Side-Chain Requirements of a Minibinder for a Bradyrhizobium Metal Binding Domain-Containing Protein

A methionine at the very start of the target chain marks one edge of the binding site on this metal binding domain-containing protein from Bradyrhizobium. A histidine follows it, then a helix bearing alanines, a leucine and glutamates, with largely polar loops nearby. The binder is a helical protein of 63 residues. All structures and binding changes described here are computational predictions rather than observations.

The target sequence is: MHPAAVQALFEEETKHLGPALCARRGWTMHRIDFPIINCSFNGCGRTPLRLTLTCDNWNELPPSIRLETPSGEPLRVLPPNPTGVFHAGPHHVTNLPFVCMRGSREYHTHPSHVTDYWDGCRGSSSYTIGGIMTQIWNAWLKGAG

The starting binder is: NWDFSEYSEDPEELKEFLKNPKLWADLEELFEIFKGRGLYSEKESKQKALKIAYNIFKAEKAQ

Predicted structure:
Amino acid sequence: MHPAAVQALFEEETKHLGPALCARRGWTMHRIDFPIINCSFNGCGRTPLRLTLTCDNWNELPPSIRLETPSGEPLRVLPPNPTGVFHAGPHHVTNLPFVCMRGSREYHTHPSHVTDYWDGCRGSSSYTIGGIMTQIWNAWLKGAG
Amino acid sequence: NWDFSEYSEDPEELKEFLKNPKLWADLEELFEIFKGRGLYSEKESKQKALKIAYNIFKAEKAQ
């Protein structure tokens, strides 16, 4: 798809990620600037989780998702997570812990999941940019806090 | 099927757009993405897709 069409689609799918939604969910939106979303999840008694989505070939590819420290450096030590979507790895491409979930580039490129194609997910509202962020957030909420 | 009424002021420009196979393929892909979200009617999905594709065409032509 033309790069400008990729950017237009990203902008359409991120316009609802505004201050009201962020306030309701305890999200701090540090940056939305194609192809980057940088956001922290905050909550009572939980270690905040910061992440960057890189949507550089959206919707052909899912976003690449990096877990980060509060200052925005790569996260090396995972928070507790009973759901298992946060994986210590390291991922063979990034050499970092990663989000092991449908809709994450790190999941679909992992040798254990290369046949679980992104094309099977990408056609639904659950796998919009906001949908993917909501799924990660729900997984974070379920962690031991 | 497609509604080109907003783009009819320059018929030669519209003909040029319609003859561009890469932009047409992008138009159809964008339509299928918007339609598949389940958030838009078929008409809305077509309108959104067409606006994006035609804006790209205009931007490239102006270079």

Each round modifies the parent sequence, meaning the best design so far, and its replacements are carried forward only if the variant improves on that parent.

Round 1 changes the binder's glutamate 29 to lysine and leucine 39 to lysine. Glu29, in helix 2, lies near the like-charged target Glu60, while Leu39, in a loop, has no stable contact. We would expect this variant to bind more strongly, and it becomes the parent sequence. Lys29 grazes target Met1 and Glu60, Lys39 stays free, and binder Arg37 gains a hydrogen bond to the backbone of target Ser124. Relief of charge repulsion is a likely reason, although neither replacement is tested alone.

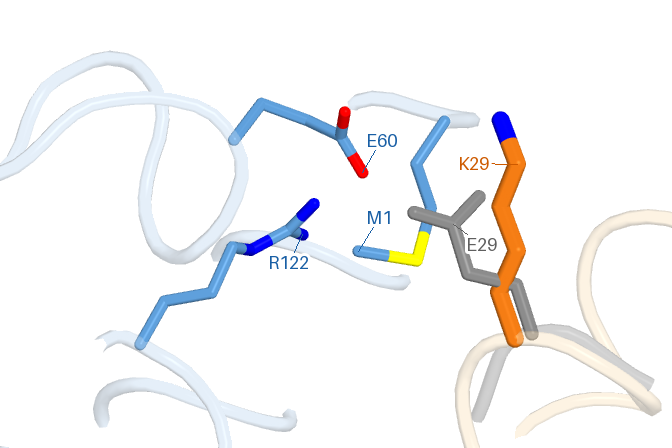
Glutamate 29 to lysine, with the old side chain in gray, the new one in orange, and target Met1, Glu60 and Arg122 in blue. The close-ups each come from a single predicted structure, whose polar contacts are dashed; the text follows the consensus of the predictions, so the two can differ.

Round 2 changes aspartate 26 to asparagine and glutamate 60 to valine. Asp26, in helix 2, rests against target Met1 and hydrogen-bonds to the backbone of target His2; binder Glu60, in helix 3, also bonds to that histidine. The variant plausibly binds far worse in the model. No reliable complex emerges, perhaps because both replacements weaken the polar hold on His2.

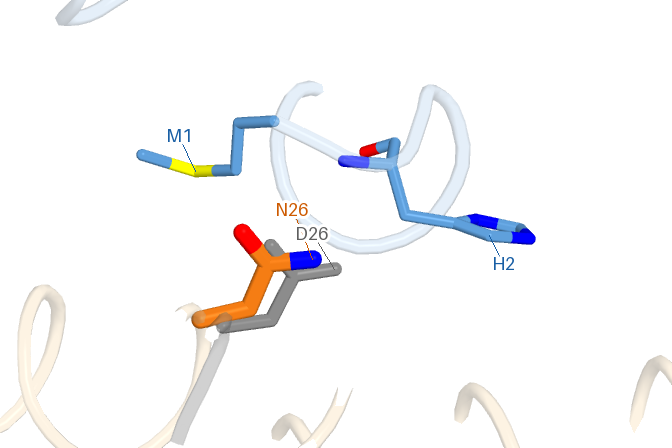
Aspartate 26 to asparagine, beside target Met1 and His2.

Round 3 changes leucine 30 to isoleucine, at a helix 2 position lying against target Met1. This variant should, by prediction, bind less tightly than its parent. Ile30 still meets Met1, so the contacts do not explain the loss.

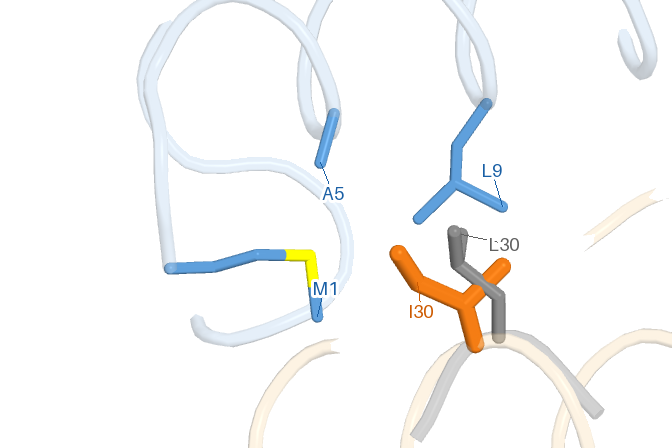
Leucine 30 to isoleucine, with target Met1, Ala5 and Leu9.

Round 4 changes leucine 30 to alanine and glutamate 60 to arginine, where the old residues touch target Met1 and His2, respectively. The pair greatly decreases predicted affinity. Neither new residue holds a contact, and binder Arg37 loses its bond to target Ser124. Alanine is probably too short, and arginine cannot accept a hydrogen bond as glutamate does.

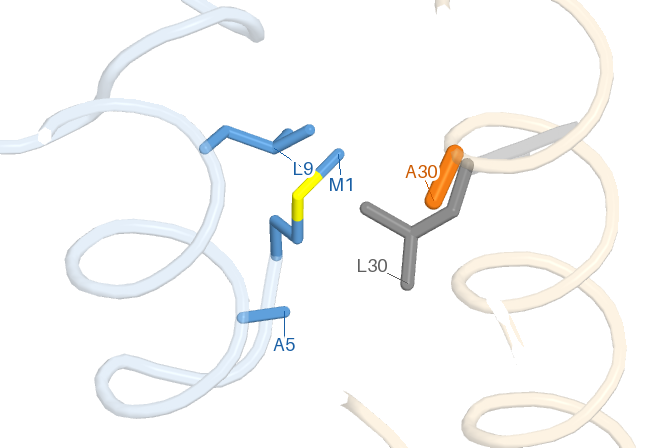
Leucine 30 to alanine, with target Met1, Ala5 and Leu9.

Round 5 changes lysine 39 to proline, tyrosine 40 to lysine and lysine 48 to arginine. In the binder's loop, Lys39 is free and Tyr40 hydrogen-bonds to target Glu12. Lys48, in helix 3, forms a salt bridge with the same glutamate, near target Lys15. In terms of modelled binding, this is a large step backward. Arg48 keeps the bridge, but Pro39 and Lys40 make no lasting contact, and the bond to target Ser124 disappears. Loss of the tyrosine's bond or a reshaped loop could be responsible.

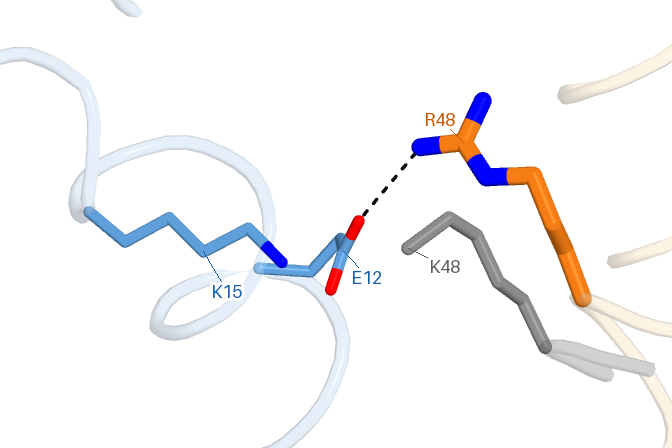
Lysine 48 to arginine, beside target Glu12 and Lys15.

Round 6 changes leucine 30 to phenylalanine and glutamate 60 to alanine, again altering partners of target Met1 and His2. We would expect much weaker binding than the parent's. The binder cannot be placed with confidence; the ring may crowd the interface, while alanine offers His2 no side-chain hydrogen bond.

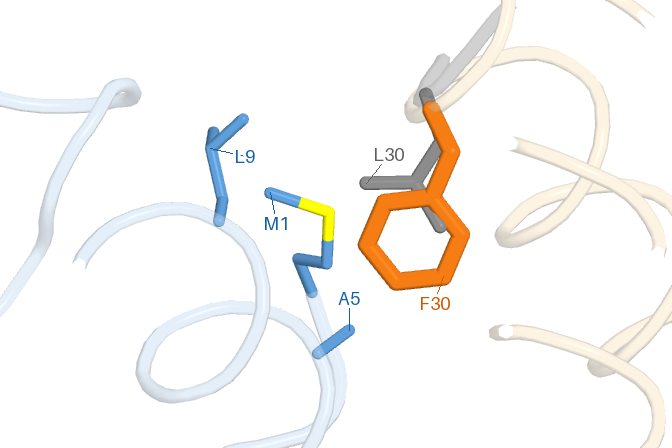
Leucine 30 to phenylalanine, overlaid on the earlier design's pose, with target Met1, Ala5 and Leu9.

Round 7 changes isoleucine 56 to serine in helix 3, where the isoleucine covers target His2, Ala4 and Ala5. With serine in place, the modelled design plausibly binds worse. Ser56 retains the alanines but leaves His2. New packing by binder Lys29, Leu30 and Glu60 apparently fails to compensate, suggesting that this patch prefers a larger nonpolar partner.

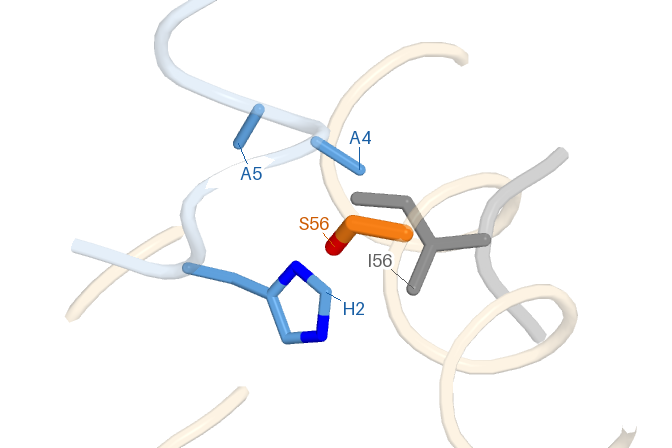
Isoleucine 56 to serine, with target His2, Ala4 and Ala5.

Round 8 changes aspartate 26 to phenylalanine, replacing a residue that engages target Met1 and the His2 backbone. The prediction is that this variant should bind far less tightly. It finds no dependable pose, possibly because a bulky ring cannot supply the aspartate's hydrogen bond.

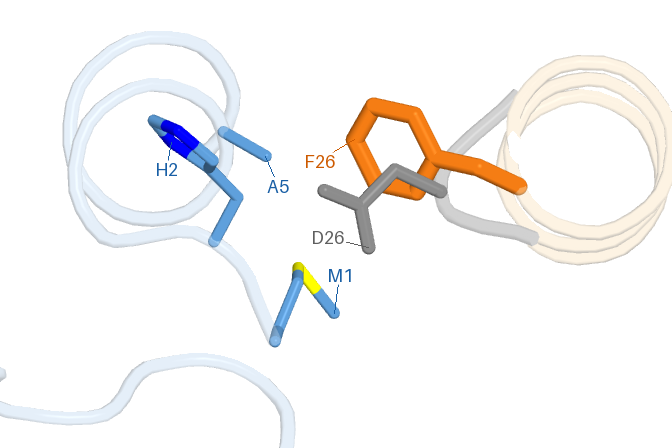
Aspartate 26 to phenylalanine, with target Met1, His2 and Ala5.

Round 9 changes aspartate 26 to isoleucine, leucine 30 to phenylalanine and isoleucine 56 to leucine. Together the old residues contact target Met1, His2, Ala4 and Ala5. The replacements sharply decrease computed affinity. The complex is too uncertain to interpret, although disruption around the start of the target chain seems likely.

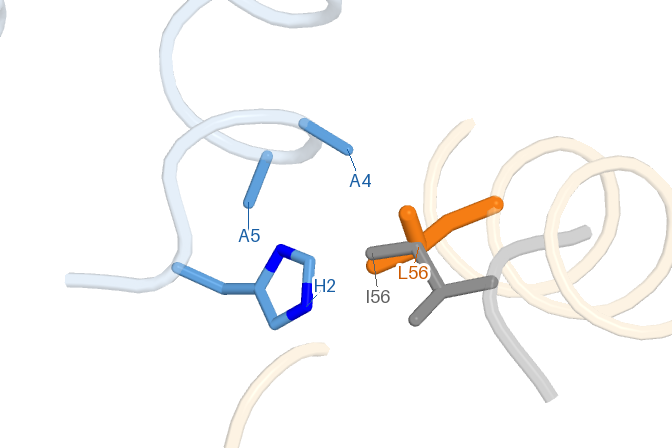
Isoleucine 56 to leucine, with target His2, Ala4 and Ala5.

Round 10 changes the binder's serine 8 to proline and lysine 15 to leucine in helix 1, and alanine 53 to leucine in helix 3. None of the old residues touches the target consistently. For predicted binding, this is an improvement, and all three replacements enter the parent sequence. The new residues also stay off the target, but binder Leu30 now reaches target Leu9. An adjustment within the binder's fold is conceivable, though no single replacement can be credited.

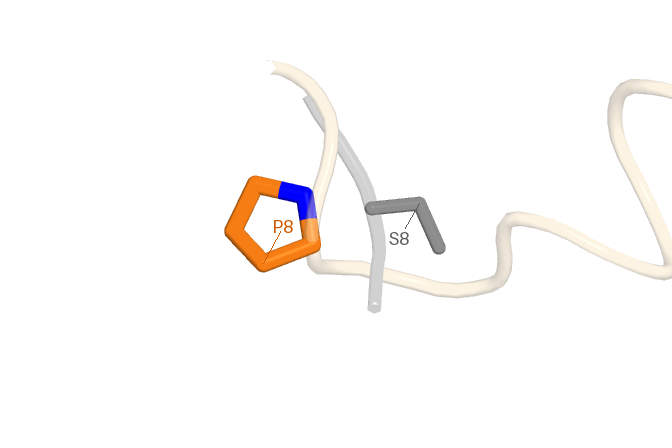
Serine 8 to proline, with no target residue near enough to draw.

Round 11 changes aspartate 26 to valine, at the contact with target Met1 and the His2 backbone. We would expect binding to be weaker than the parent's. Val26 still lies against Met1, but the hydrogen bond is gone and binder Lys29 loses its own contact with Met1. Nonpolar packing alone seems insufficient here.

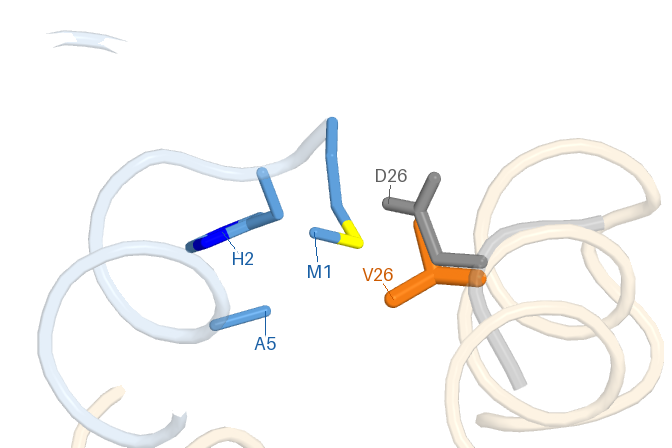
Aspartate 26 to valine, with target Met1, His2 and Ala5.

Round 12 changes phenylalanine 34 to arginine in helix 2, where the ring sits on target Leu9 and Glu12. As modelled, the variant plausibly binds much worse. No convincing arrangement is found. Placing a charge against the leucine probably costs more than the nearby glutamate can repay.

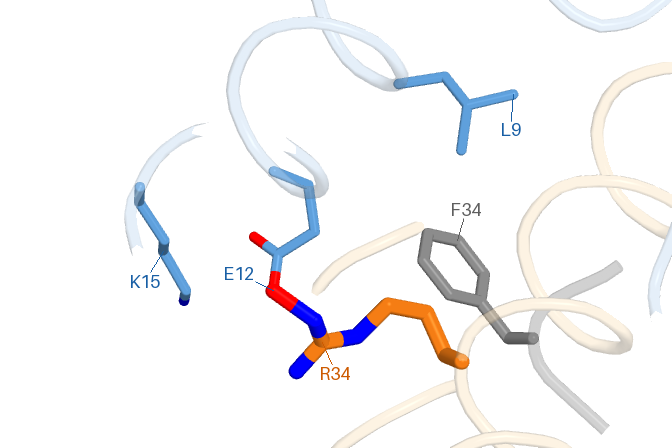
Phenylalanine 34 to arginine, with target Leu9, Glu12 and Lys15.

Round 13 changes leucine 30 to glutamine, tyrosine 40 to leucine and isoleucine 56 to threonine. Leu30 touches target Met1 and Leu9, Tyr40 bonds to target Glu12, and Ile56 covers target His2, Ala4 and Ala5. This variant should bind far less tightly, according to the model. Its placement is unreliable, perhaps because nonpolar contacts turn polar while the tyrosine's hydroxyl is removed.

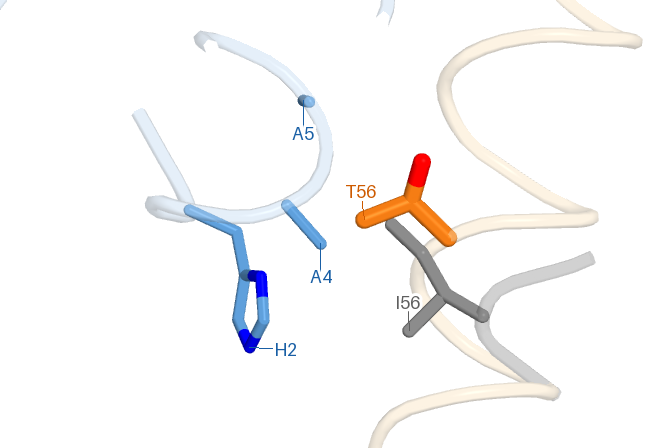
Isoleucine 56 to threonine, with target His2, Ala4 and Ala5.

Round 14 changes phenylalanine 34 to histidine, arginine 37 to glutamate and lysine 48 to alanine. Phe34 meets target Leu9 and Glu12, and Lys48 pairs with that glutamate. Arg37, in helix 2, forms a salt bridge with target Glu13, bonds to the target backbone at Arg122 and Ser124, and leans on target Thr128. The changes greatly decrease predicted affinity. No pose can be trusted, but exchanging positive charges for a negative one probably suits this acidic patch poorly.

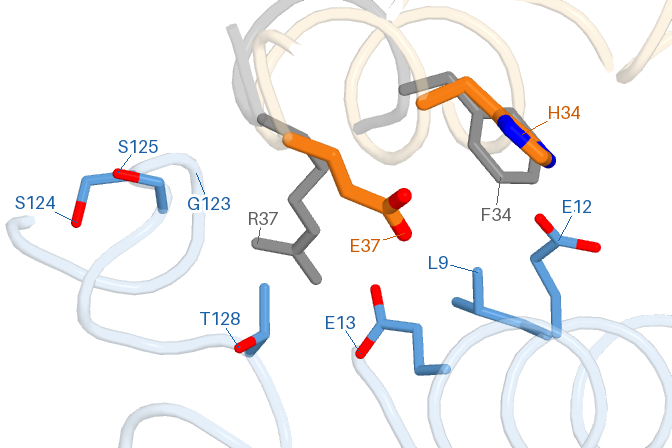
Arginine 37 to glutamate and phenylalanine 34 to histidine, overlaid on the earlier design's pose, with target Leu9, Glu12, Glu13, Ser124 and Thr128 among the residues drawn.

Round 15 changes lysine 29 to arginine, isoleucine 52 to threonine and glutamate 60 to glutamine. In this parent, Lys29 touches target Met1 and forms a salt bridge with target Glu60, Ile52 in helix 3 covers target Ala5 and Ala8, and binder Glu60 bonds to target His2. In terms of computed binding, the result is a large step backward. Arg29 keeps Met1 but lacks the bridge and approaches the like-charged target Arg122, Thr52 retains only Ala5, and Gln60 scarcely reaches His2. Binder Arg37 trades target Ser124 for Gly123 and Tyr127, Phe34 leaves target Leu9, and Lys48 loses its bridge. Together, these modest replacements appear to shift the whole interface.

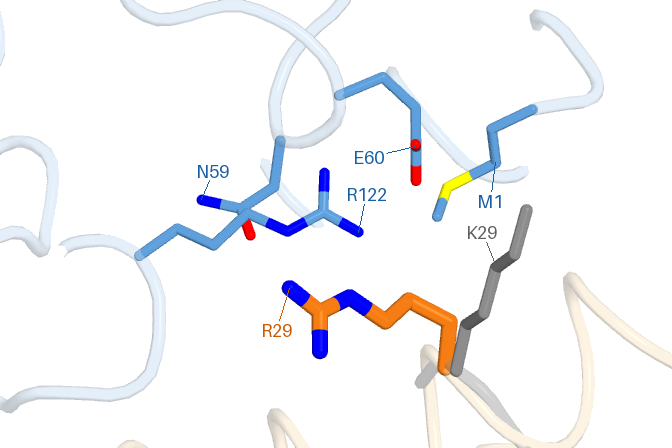
Lysine 29 to arginine, with target Met1, Asn59, Glu60 and Arg122.

Round 16 changes proline 11 to lysine, at a helix 1 position without a persistent target contact. We would expect stronger binding, and the variant becomes the parent sequence. Lys11 makes no steady contact either, so the interface offers no explanation. Removing a proline may stabilize the helix.

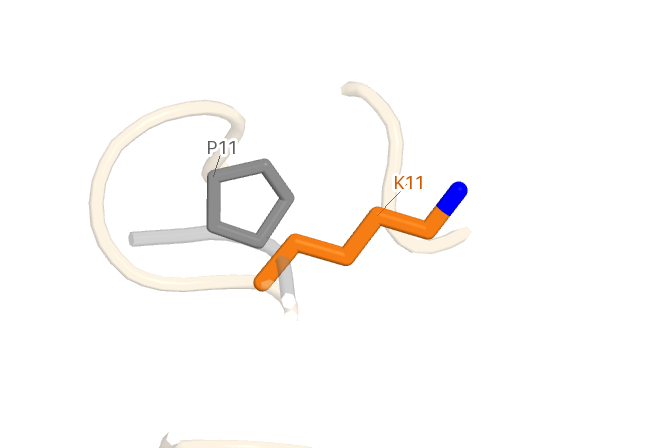
Proline 11 to lysine, with no target residue near enough to draw.

Round 17 changes aspartate 26 to phenylalanine and glycine 36 to lysine. Asp26 holds target Met1 and His2, while Gly36, in helix 2, brushes target Gly123, Ser124 and Ser125. The computed variant plausibly binds far worse. It has no well-defined pose, but Phe26 alone has that effect in round 8, so the lysine's contribution is unknown.

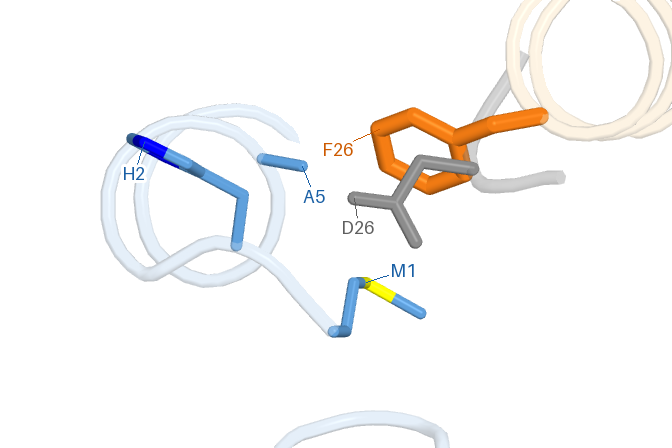
Aspartate 26 to phenylalanine, beside target Met1, His2 and Ala5.

Round 18 changes glycine 36 to proline, tyrosine 40 to leucine and glutamate 60 to alanine. The glycine skims the target loop from Gly123 to Ser125, and the others bond to target Glu12 and His2, respectively. By prediction, the variant should bind much less tightly. Pro36 only grazes Gly123, Leu40 and Ala60 are disengaged, and binder Arg37 releases target Ser124. Lost hydrogen bonds and a distorted helix may both contribute.

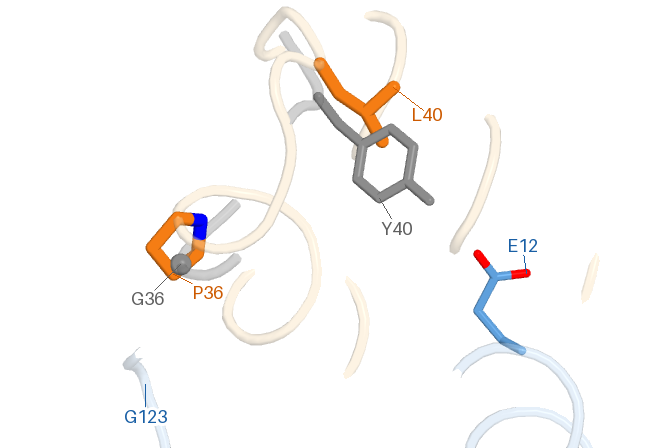
Glycine 36 to proline and tyrosine 40 to leucine, with target Glu12 and Gly123.

Round 19 changes aspartate 26 to glutamate, leucine 30 to glycine and isoleucine 33 to threonine, all in helix 2. Asp26 contacts target Met1 and His2, Leu30 target Met1 and Leu9, and Ile33 target Leu9 and Asn59. The combination sharply decreases modelled affinity. No credible complex results, probably in part because the helix gives up much of its nonpolar face.

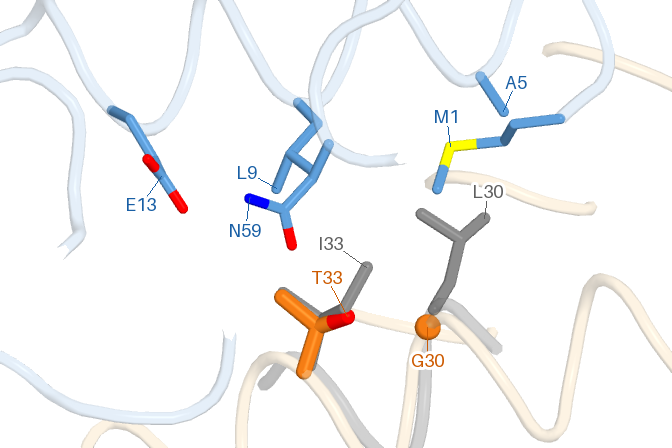
Isoleucine 33 to threonine and leucine 30 to glycine, with target Met1, Ala5, Leu9, Glu13 and Asn59.

The best design overall comes from round 16 and differs from the start by Pro8, Lys11, Leu15, Lys29, Lys39 and Leu53. It is predicted to bind far better than the starting binder, through a confidently modelled interface.

Its sequence is: NWDFSEYPEDKEELLEFLKNPKLWADLEKLFEIFKGRGKYSEKESKQKALKILYNIFKAEKAQ

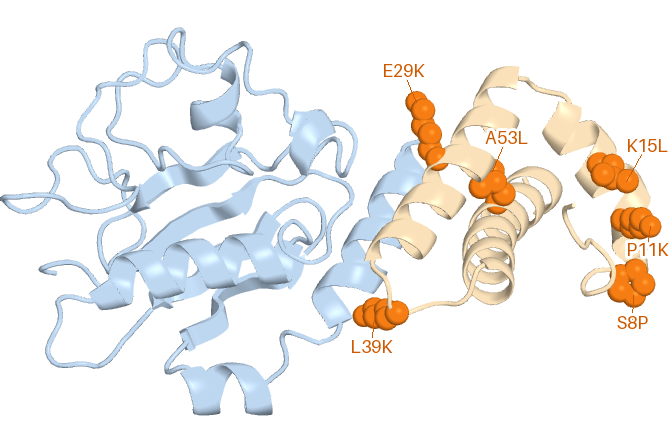
The final complex, with the target in pale blue, the binder in pale orange, and side chains that differ from the start as orange spheres.

The predictions favor a binder with a nonpolar center and polar contacts around it. Binder Leu30, Ile33 and Phe34 gather on target Leu9, while Ile52 and Ile56 cover the target's alanines. At the start of the target chain, binder Asp26 and Glu60 supply carboxylates for hydrogen bonds to target His2, against which binder Leu23 also packs. The target's acidic residues are best met by positive charges or hydrogen-bond donors: Lys29 for target Glu60, Tyr40 and Lys48 for target Glu12, and Arg37 for target Glu13 and the neighboring loop backbone. Single replacements support the preferences at binder positions 26, 30, 34 and 56; the others rest on contacts and combined changes.

The predictions disfavor nonpolar side chains at binder position 26, arginine at 34, a small polar residue at 56, and even the leucine's isomer at 30. Every variant that replaces binder Tyr40 or Glu60 also fares much worse, though always alongside other changes. The favored designs keep the established contacts, avoid a negative charge opposite target Glu60, and otherwise vary positions away from the interface, where any benefit is probably indirect.